# A nanobody against a TACK-group thioredoxin, replacement by replacement

The surface this nanobody covers is a largely nonpolar stretch of helix and a neighbouring loop, with charged residues at the rim. It belongs to a thioredoxin from the TACK group of archaea. All structures and binding effects here come from computation, and none has been tested in the lab.

Target sequence: MNPDEVGELVRNRDYVVLDCWAPWCAPCHVLGAMLRDLAPKYPEITFARINVQRYPEFQERMEIFGLPTLLAWRKGKLVLRMPGVPDWRTLRSTLDDLVTGE

Starting nanobody: QVQLVESGGSLVQPGGSLRLSCAASGRTSSIYLMGWFRQAPGKEREFVAAIFWSDDSTNYADSAKGRFTLSRDNTKNTVYLQMNSLKPDDTAVYYCAALLRDPRGGPGPQHMYWGQGTQVTVSS

The two are predicted to dock like this:
């Protein structure tokens, strides 16, 4: 996805989870596989990915200082910034909290 | 730091099985997860499987699901990749990988440690 498409999702969807990655980042691929497995269990969440190597202005604007970084919005408000690869329990509880919060 | 040593790579026929091992030494108490990546000639290194040290939960790439099983030996800091129903497309150098827990415990970029790799060849 590009930054403009991310902006559209954030404005138009109740829950957006954005996987910020780069091809050179091996841990990013672990998180990507985890999210792919969990996405069917959260139909309320719009999952998207952005290659920040292609969009360095987005990386800077969003203050993404390390990879992977997971960003999440609830009704257009950024409510999560989580760098690193979480374990399964943390990732599931994070997504659960996103959809149960206000 | 940790050091990772792979073993078990071999030539096998299609449909065969192979078990890879990776032994960790050094700062093994800081291990957060261990797993396997692979790289075929002319392709990018790709994720295969990972196991989290906290609860032994596992994560597999789609290409590995149903055919590969990742497990660990709690007493030896060793992980095993059991590969069944091998196909020519599984031919690659398989790299053991580890992530260590950030000493501060907080979020941040994680540095992956790599073994030297072990060759798996599936050919008739």

Residues are numbered sequentially along each chain, without an antibody numbering scheme. The target's helix presents Ala26, Pro27, Val30, Ala33 and Met34, followed by Arg36 and Asp37. Its loop runs from Gly84 to Asp87, between Pro83 and Trp88. The binder meets them with framework residues and all three CDR loops. Each mutant is made from the best design so far and compared with it.

## N59D

N59D, in CDR2, is predicted to weaken binding severely. The binder's Asn59 hydrogen-bonds to the backbone of the target's Val30 and rests against Met34 and Trp88. The mutant has no reliable modelled pose. Aspartate is similar in shape, but it cannot donate that bond and probably pays for placing a charge among nonpolar neighbours.

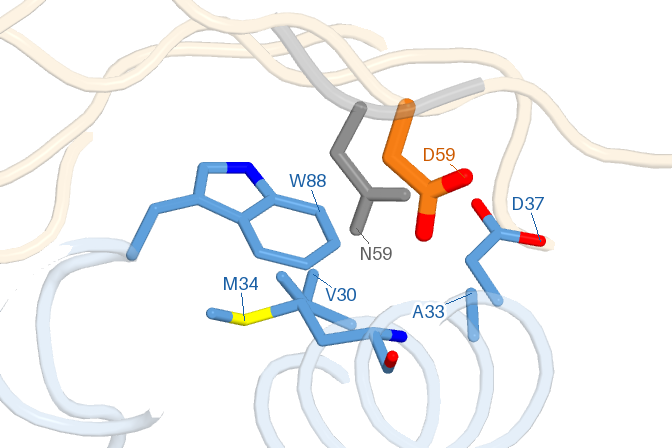
N59D near the target's Val30, Ala33, Met34, Asp37 and Trp88, with the old side chain gray, the new one orange and target residues blue. Here and below, any dashes link polar atoms that lie close in one sampled model; the description keeps to bonds found in a majority of the models.

## L99F

In CDR3, L99F is expected to reduce affinity. The binder's Leu99 touches both Pro27 and Val85 of the target, whereas phenylalanine keeps only Pro27. The binder's Tyr32 and Gln110 also lose hydrogen bonds to the target loop, although its Ala50 gains contact with the target's Val30. The rigid ring may fit poorly between helix and loop.

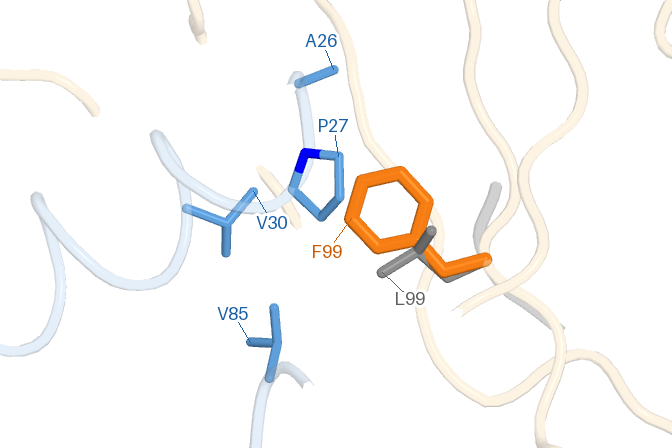
L99F with the target's Ala26, Pro27, Val30 and Val85.

## Y32A+D55G

This pair is predicted to destabilize the complex greatly. Tyr32, in CDR1, lies against the target's Val85 and hydrogen-bonds to the backbone of Val85 and Asp87, while Asp55, in CDR2, only grazes the target's Arg89. No dependable pose emerges. Losing the ring and its bonds is the likelier cause, but the replacements are not separated.

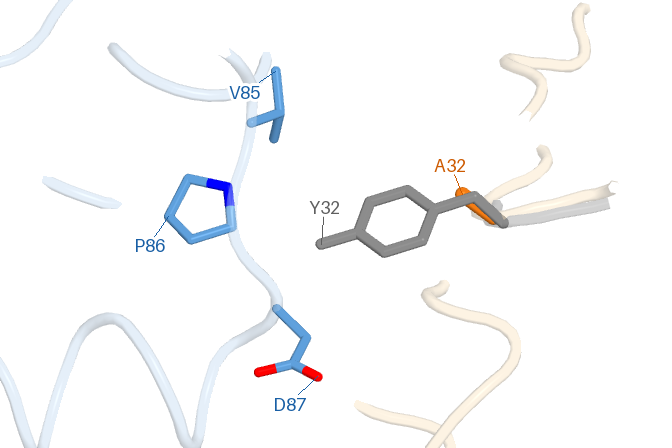
Y32A with the target's Val85, Pro86 and Asp87.

## T58F

The T58F mutant is predicted to bind more weakly. Thr58, in CDR2, uses its backbone to hydrogen-bond with the target's Trp88, and Phe58 makes no consistent contact. Because the bond comes from the main chain, the larger side chain presumably acts indirectly, by shifting that part of CDR2.

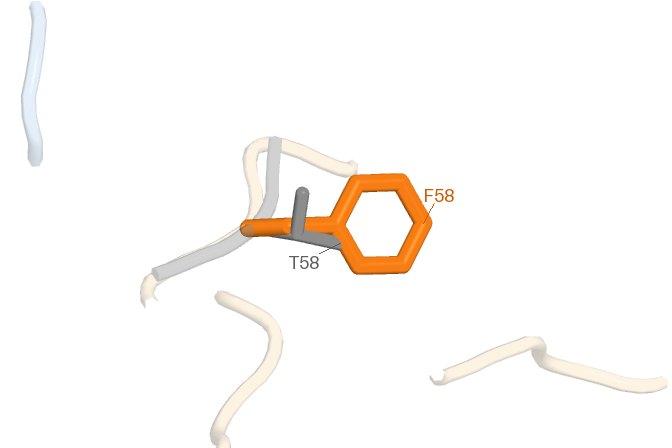
T58F, with no target residue near enough to draw.

## L33H+P107F

Together, L33H and P107F are predicted to impair binding badly. Leu33, in CDR1, just brushes the target's Val85, and Pro107, in CDR3, sits against the target's Pro83. The mutant cannot be placed with confidence. Histidine adds polarity, while phenylalanine adds bulk and removes proline's backbone restraint, so either could be responsible.

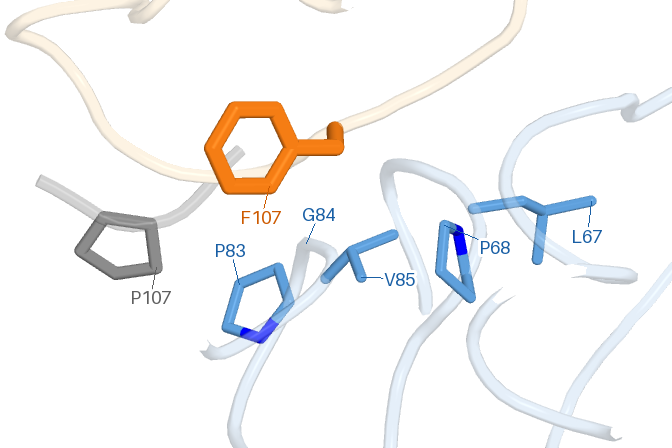
P107F, laid onto the earlier design's pose, with the target's Leu67, Pro68, Pro83, Gly84 and Val85.

## Y32W+H111T

Y32W+H111T is expected to enhance affinity, and becomes the best design so far. The binder's Trp32 keeps tyrosine's hydrogen bond to the target's Val85 backbone, gives up the one to Asp87, and now lies across Pro86 and Asp87. The binder's Pro107 gains contact with the target from Gly84 to Pro86, while its Gln110 loses a bond to Val85.

Position 111, in CDR3, has no stable contact before or after. The broader ring, which can still donate a hydrogen bond, is a plausible explanation, though Thr111 may contribute indirectly.

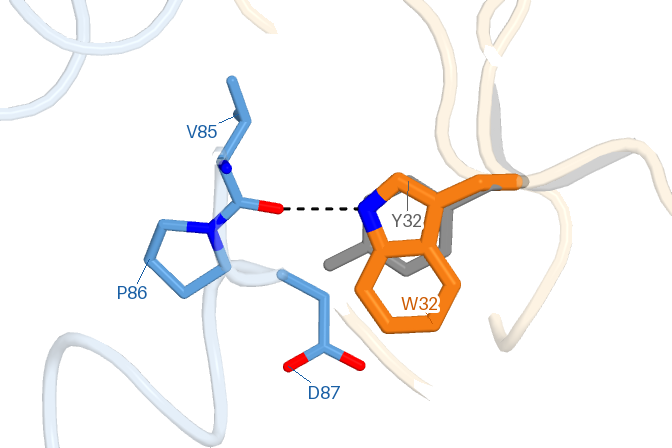
Y32W with the target's Val85, Pro86 and Asp87.

## P109V

P109V leaves predicted binding essentially unchanged and is not kept. Pro109, in CDR3, touches the target's Gly66 and Pro83, whereas valine makes no lasting contact. The binder's Pro107 also loses its contacts with the target loop. These interactions appear to contribute little.

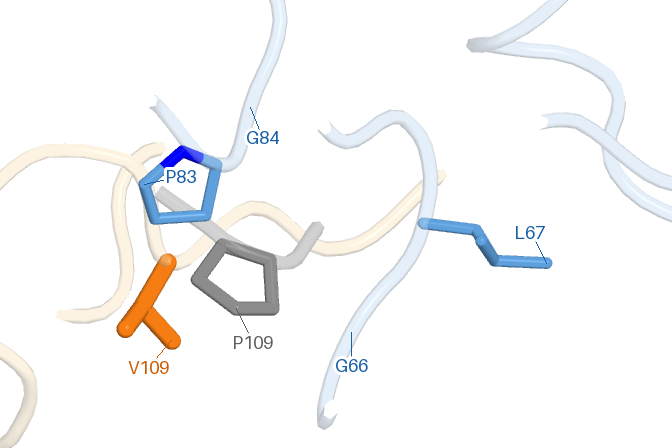
P109V with the target's Gly66, Leu67, Pro83 and Gly84.

## D55Y+P107E

A steep reduction in affinity is expected from D55Y+P107E. The binder's Asp55 is at the fringe, by the target's Arg89, and its Pro107 lies along the target's Gly84, Val85 and Pro86. No convincing pose is found. A charge may suit that nonpolar stretch poorly, or CDR3 may need proline's stiffness, but the new tyrosine could also be the cause.

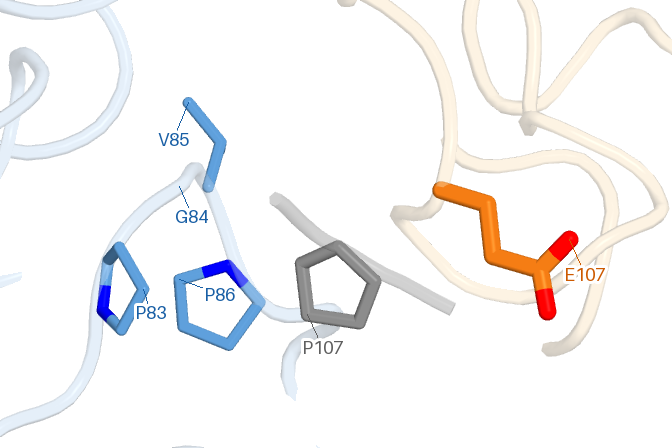
P107E, laid onto the earlier design's pose, with the target's Pro83, Gly84, Val85 and Pro86.

## N59Y

N59Y is predicted to weaken binding. Like asparagine, the binder's Tyr59 contacts the target's Met34 and Trp88, and it adds Asp37, but the hydrogen bond to Val30 disappears. The binder's Phe52 loses the target's Pro86 and Trp88, and new contacts from binder residues Tyr60 and Asp62 to the target's Arg36 evidently do not compensate. Taken with N59D, this suggests the site favors a compact, neutral hydrogen-bond donor.

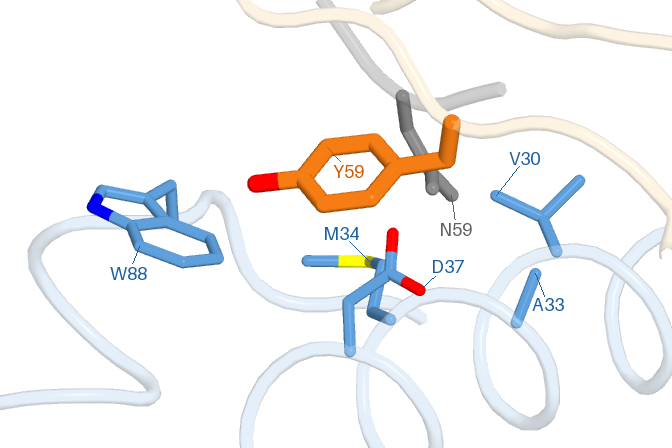
N59Y with the target's Val30, Ala33, Met34, Asp37 and Trp88.

## A50S+P109A

A50S+P109A is predicted to stabilize the complex, and both replacements are carried forward. Position 50, in CDR2, only skims the target's Val30 as either alanine or serine. Ala109 gives up proline's contacts with the target's Gly66 and Pro83. Meanwhile the binder's Gln110 settles against the target's Gly84 and regains its hydrogen bond to the Val85 backbone, although the binder's Ser54 and Pro107 lose contacts.

Alanine may let CDR3 seat Gln110 better. Valine also removed this proline without a predicted gain, however, so the benefit could be specific to alanine or come from Ser50.

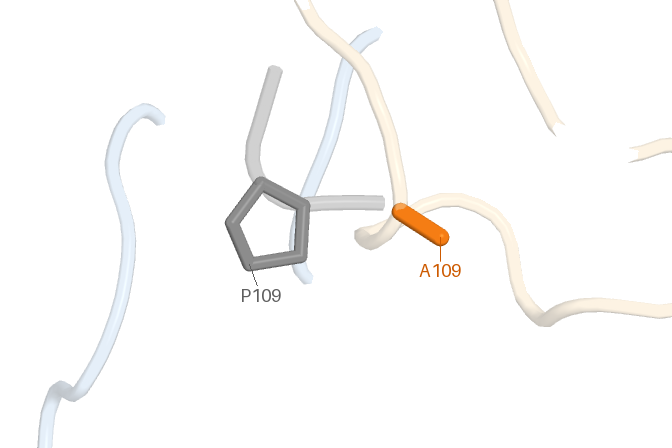
P109A, with the old binder laid onto the new pose and no target residue within drawing range.

## G108A

With G108A, predicted affinity stays about level, and glycine is retained. Gly108, in CDR3, hardly reaches the target's Pro83 and Gly84, while the added methyl group rests on Pro83. There seems to be room for it, but little reward.

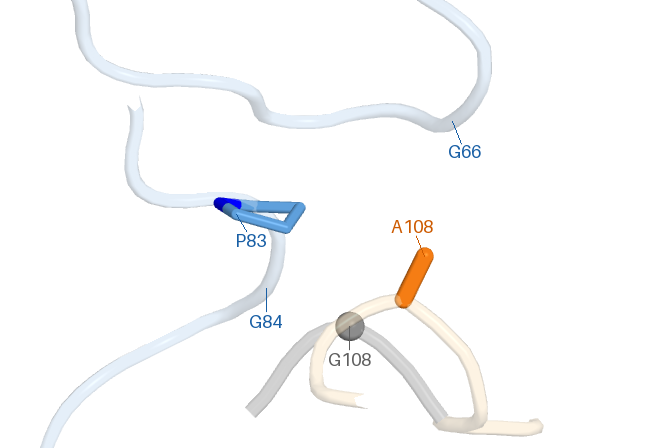
G108A with the target's Gly66, Pro83 and Gly84.

## S57E+L99F

The S57E+L99F mutant is predicted to bind far more weakly. The binder's Ser57, in CDR2, lightly touches the target's Trp88, and its Leu99 spans the target's Pro27 and Val85. The mutant yields no trustworthy pose. L99F alone was unfavorable in an earlier design, and the larger drop here suggests that glutamate adds a penalty, though the backgrounds differ.

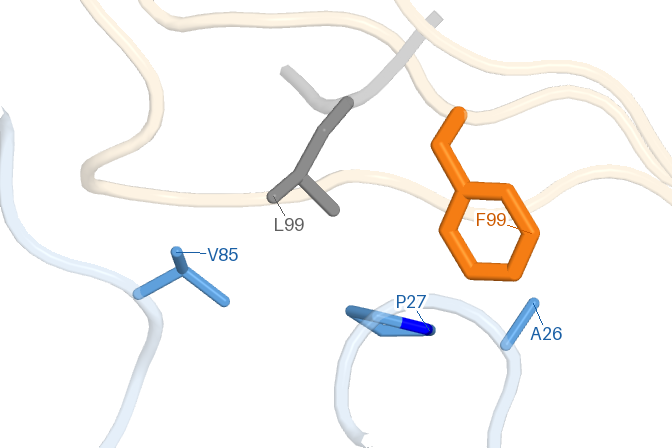
L99F with the target's Ala26, Pro27 and Val85.

## F52V+N59S

These CDR2 replacements are predicted to impair binding heavily. The binder's Phe52 contacts the target's Met34 and everything from Val85 to Trp88, while its Asn59 bonds to the target's Val30 backbone and shares Met34 and Trp88. The modelled pose becomes unreliable. Shortening both side chains probably hollows out the centre of the interface, but their separate costs are unknown.

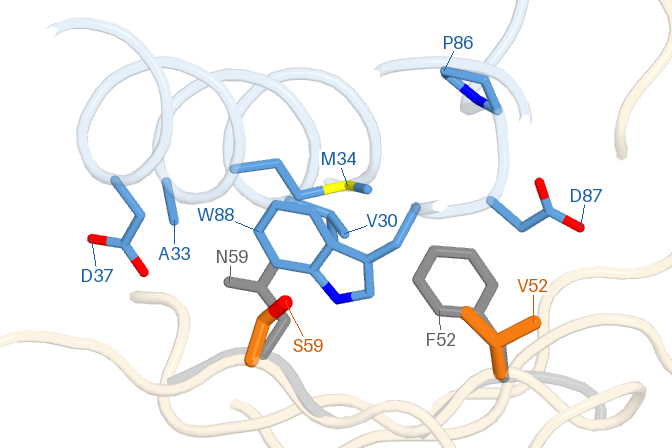
F52V+N59S, laid onto the earlier design's pose, with the target's Val30, Ala33, Met34, Asp37, Pro86, Asp87 and Trp88.

## S57R+P107L

S57R+P107L is expected to reduce affinity sharply. The binder's Arg57 makes fuller contact with the target's Trp88 than serine does, but brings its positive charge near the target's Arg92, and the backbone bond from the binder's Thr58 to Trp88 is lost. Leu107 trades proline's contact with the target's Pro83 for Met82 and Pro86. Repulsion, the missing bond and a looser CDR3 could each contribute.

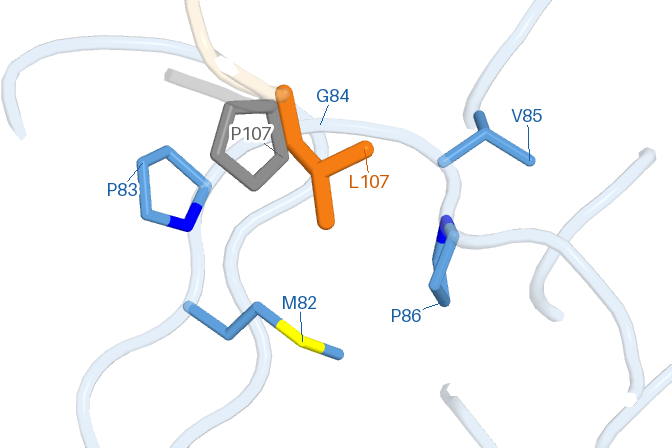
P107L with the target's Met82, Pro83, Gly84, Val85 and Pro86.

## R101P

R101P is predicted to strengthen binding, giving a new best design so far. Neither arginine nor proline at this CDR3 position contacts the target consistently. An unfavorable approach between the binder's Lys65 and the target's Arg36 disappears, but it also did so with G108A, to no predicted benefit. The contacts thus leave the gain unexplained; proline may help hold CDR3 in a suitable shape.

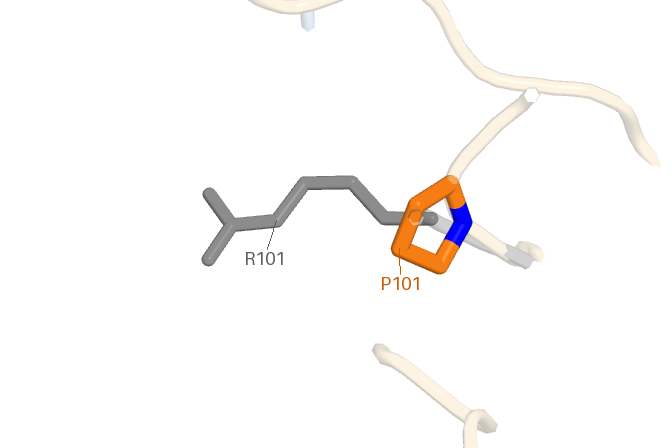
R101P, with no target residue close enough to show.

## Q110F

Q110F is predicted to destabilize the complex substantially. Gln110, in CDR3, lies against the target's Gly84 and Val85 and hydrogen-bonds to the Val85 backbone. Phenylalanine keeps only Gly84, while the binder's Met112 gains the target's Ala26. The ring cannot hydrogen-bond as the amide does. Since Y32W+H111T tolerated losing that bond, poor fit probably matters too.

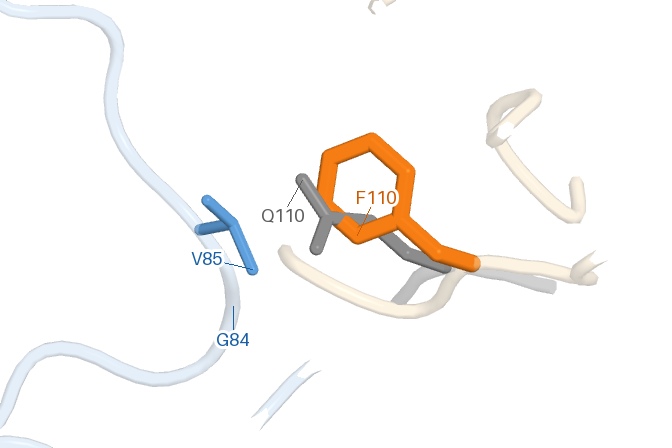
Q110F with the target's Gly84 and Val85.

## S57Y

Weaker binding is predicted for S57Y. Where serine only grazes the target's Trp88, the binder's Tyr57 presses against it and hydrogen-bonds to the target's Asp37. However, the binder's Phe52, Thr58 and Asn59 all lose their contacts with Trp88. The new ring seems to displace more valuable interactions than it supplies.

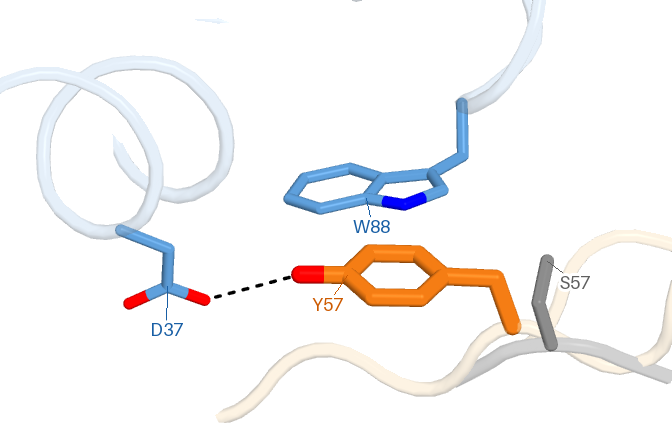
S57Y with the target's Asp37 and Trp88.

## The final design

The best design overall carries Y32W+A50S+R101P+P109A+H111T. It is predicted to bind much more tightly than the starting nanobody, and its interface is modelled with confidence.

Final nanobody: QVQLVESGGSLVQPGGSLRLSCAASGRTSSIWLMGWFRQAPGKEREFVASIFWSDDSTNYADSAKGRFTLSRDNTKNTVYLQMNSLKPDDTAVYYCAALLPDPRGGPGAQTMYWGQGTQVTVSS

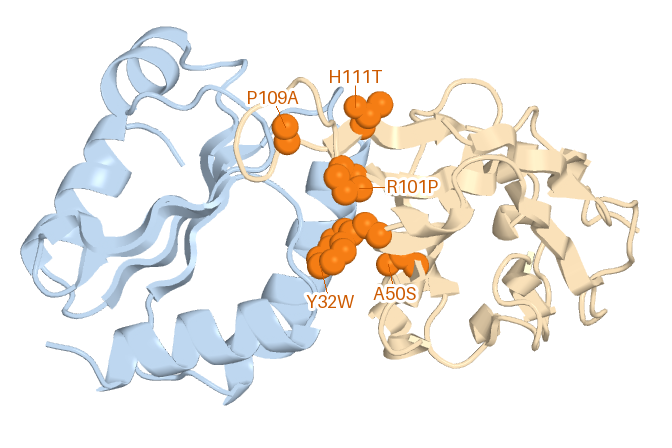
The final complex, with the target pale blue, the binder pale orange and side chains that differ from the start as orange spheres.

## What this target wants from a binder

Along the target's loop, the predictions favor aromatic cover combined with hydrogen bonds to the backbone. The binder's Trp32 covers the target's Pro86 and Asp87, and both Trp32 and Gln110 bond to the target's Val85. Binder residues Phe52 and Leu99 bridge loop and helix, with leucine preferred to phenylalanine at 99.

Around the target's Trp88, they favor a compact CDR2: small Ser57, Thr58 with its backbone bond, and neutral Asn59 reaching the target's Val30. The binder's Phe37, Phe47, Met112 and Trp114 cover the nonpolar helix, and its Asp62 and Lys65 form salt bridges with the target's Arg36 and Asp37, respectively. None of these helix-covering or charged residues was varied.

In CDR3, the predictions favor Pro101 and tolerate modest changes at 108 and 109. Keeping Pro107 is prudent, although it was only replaced in pairs. They disfavor charge or bulk at binder positions 57 and 59, phenylalanine at 58, 99 or 110, and mutants that shrink the rings at 32 or 52. Above all, they argue against adding contacts that cost the existing hold on the target's Val85 and Trp88.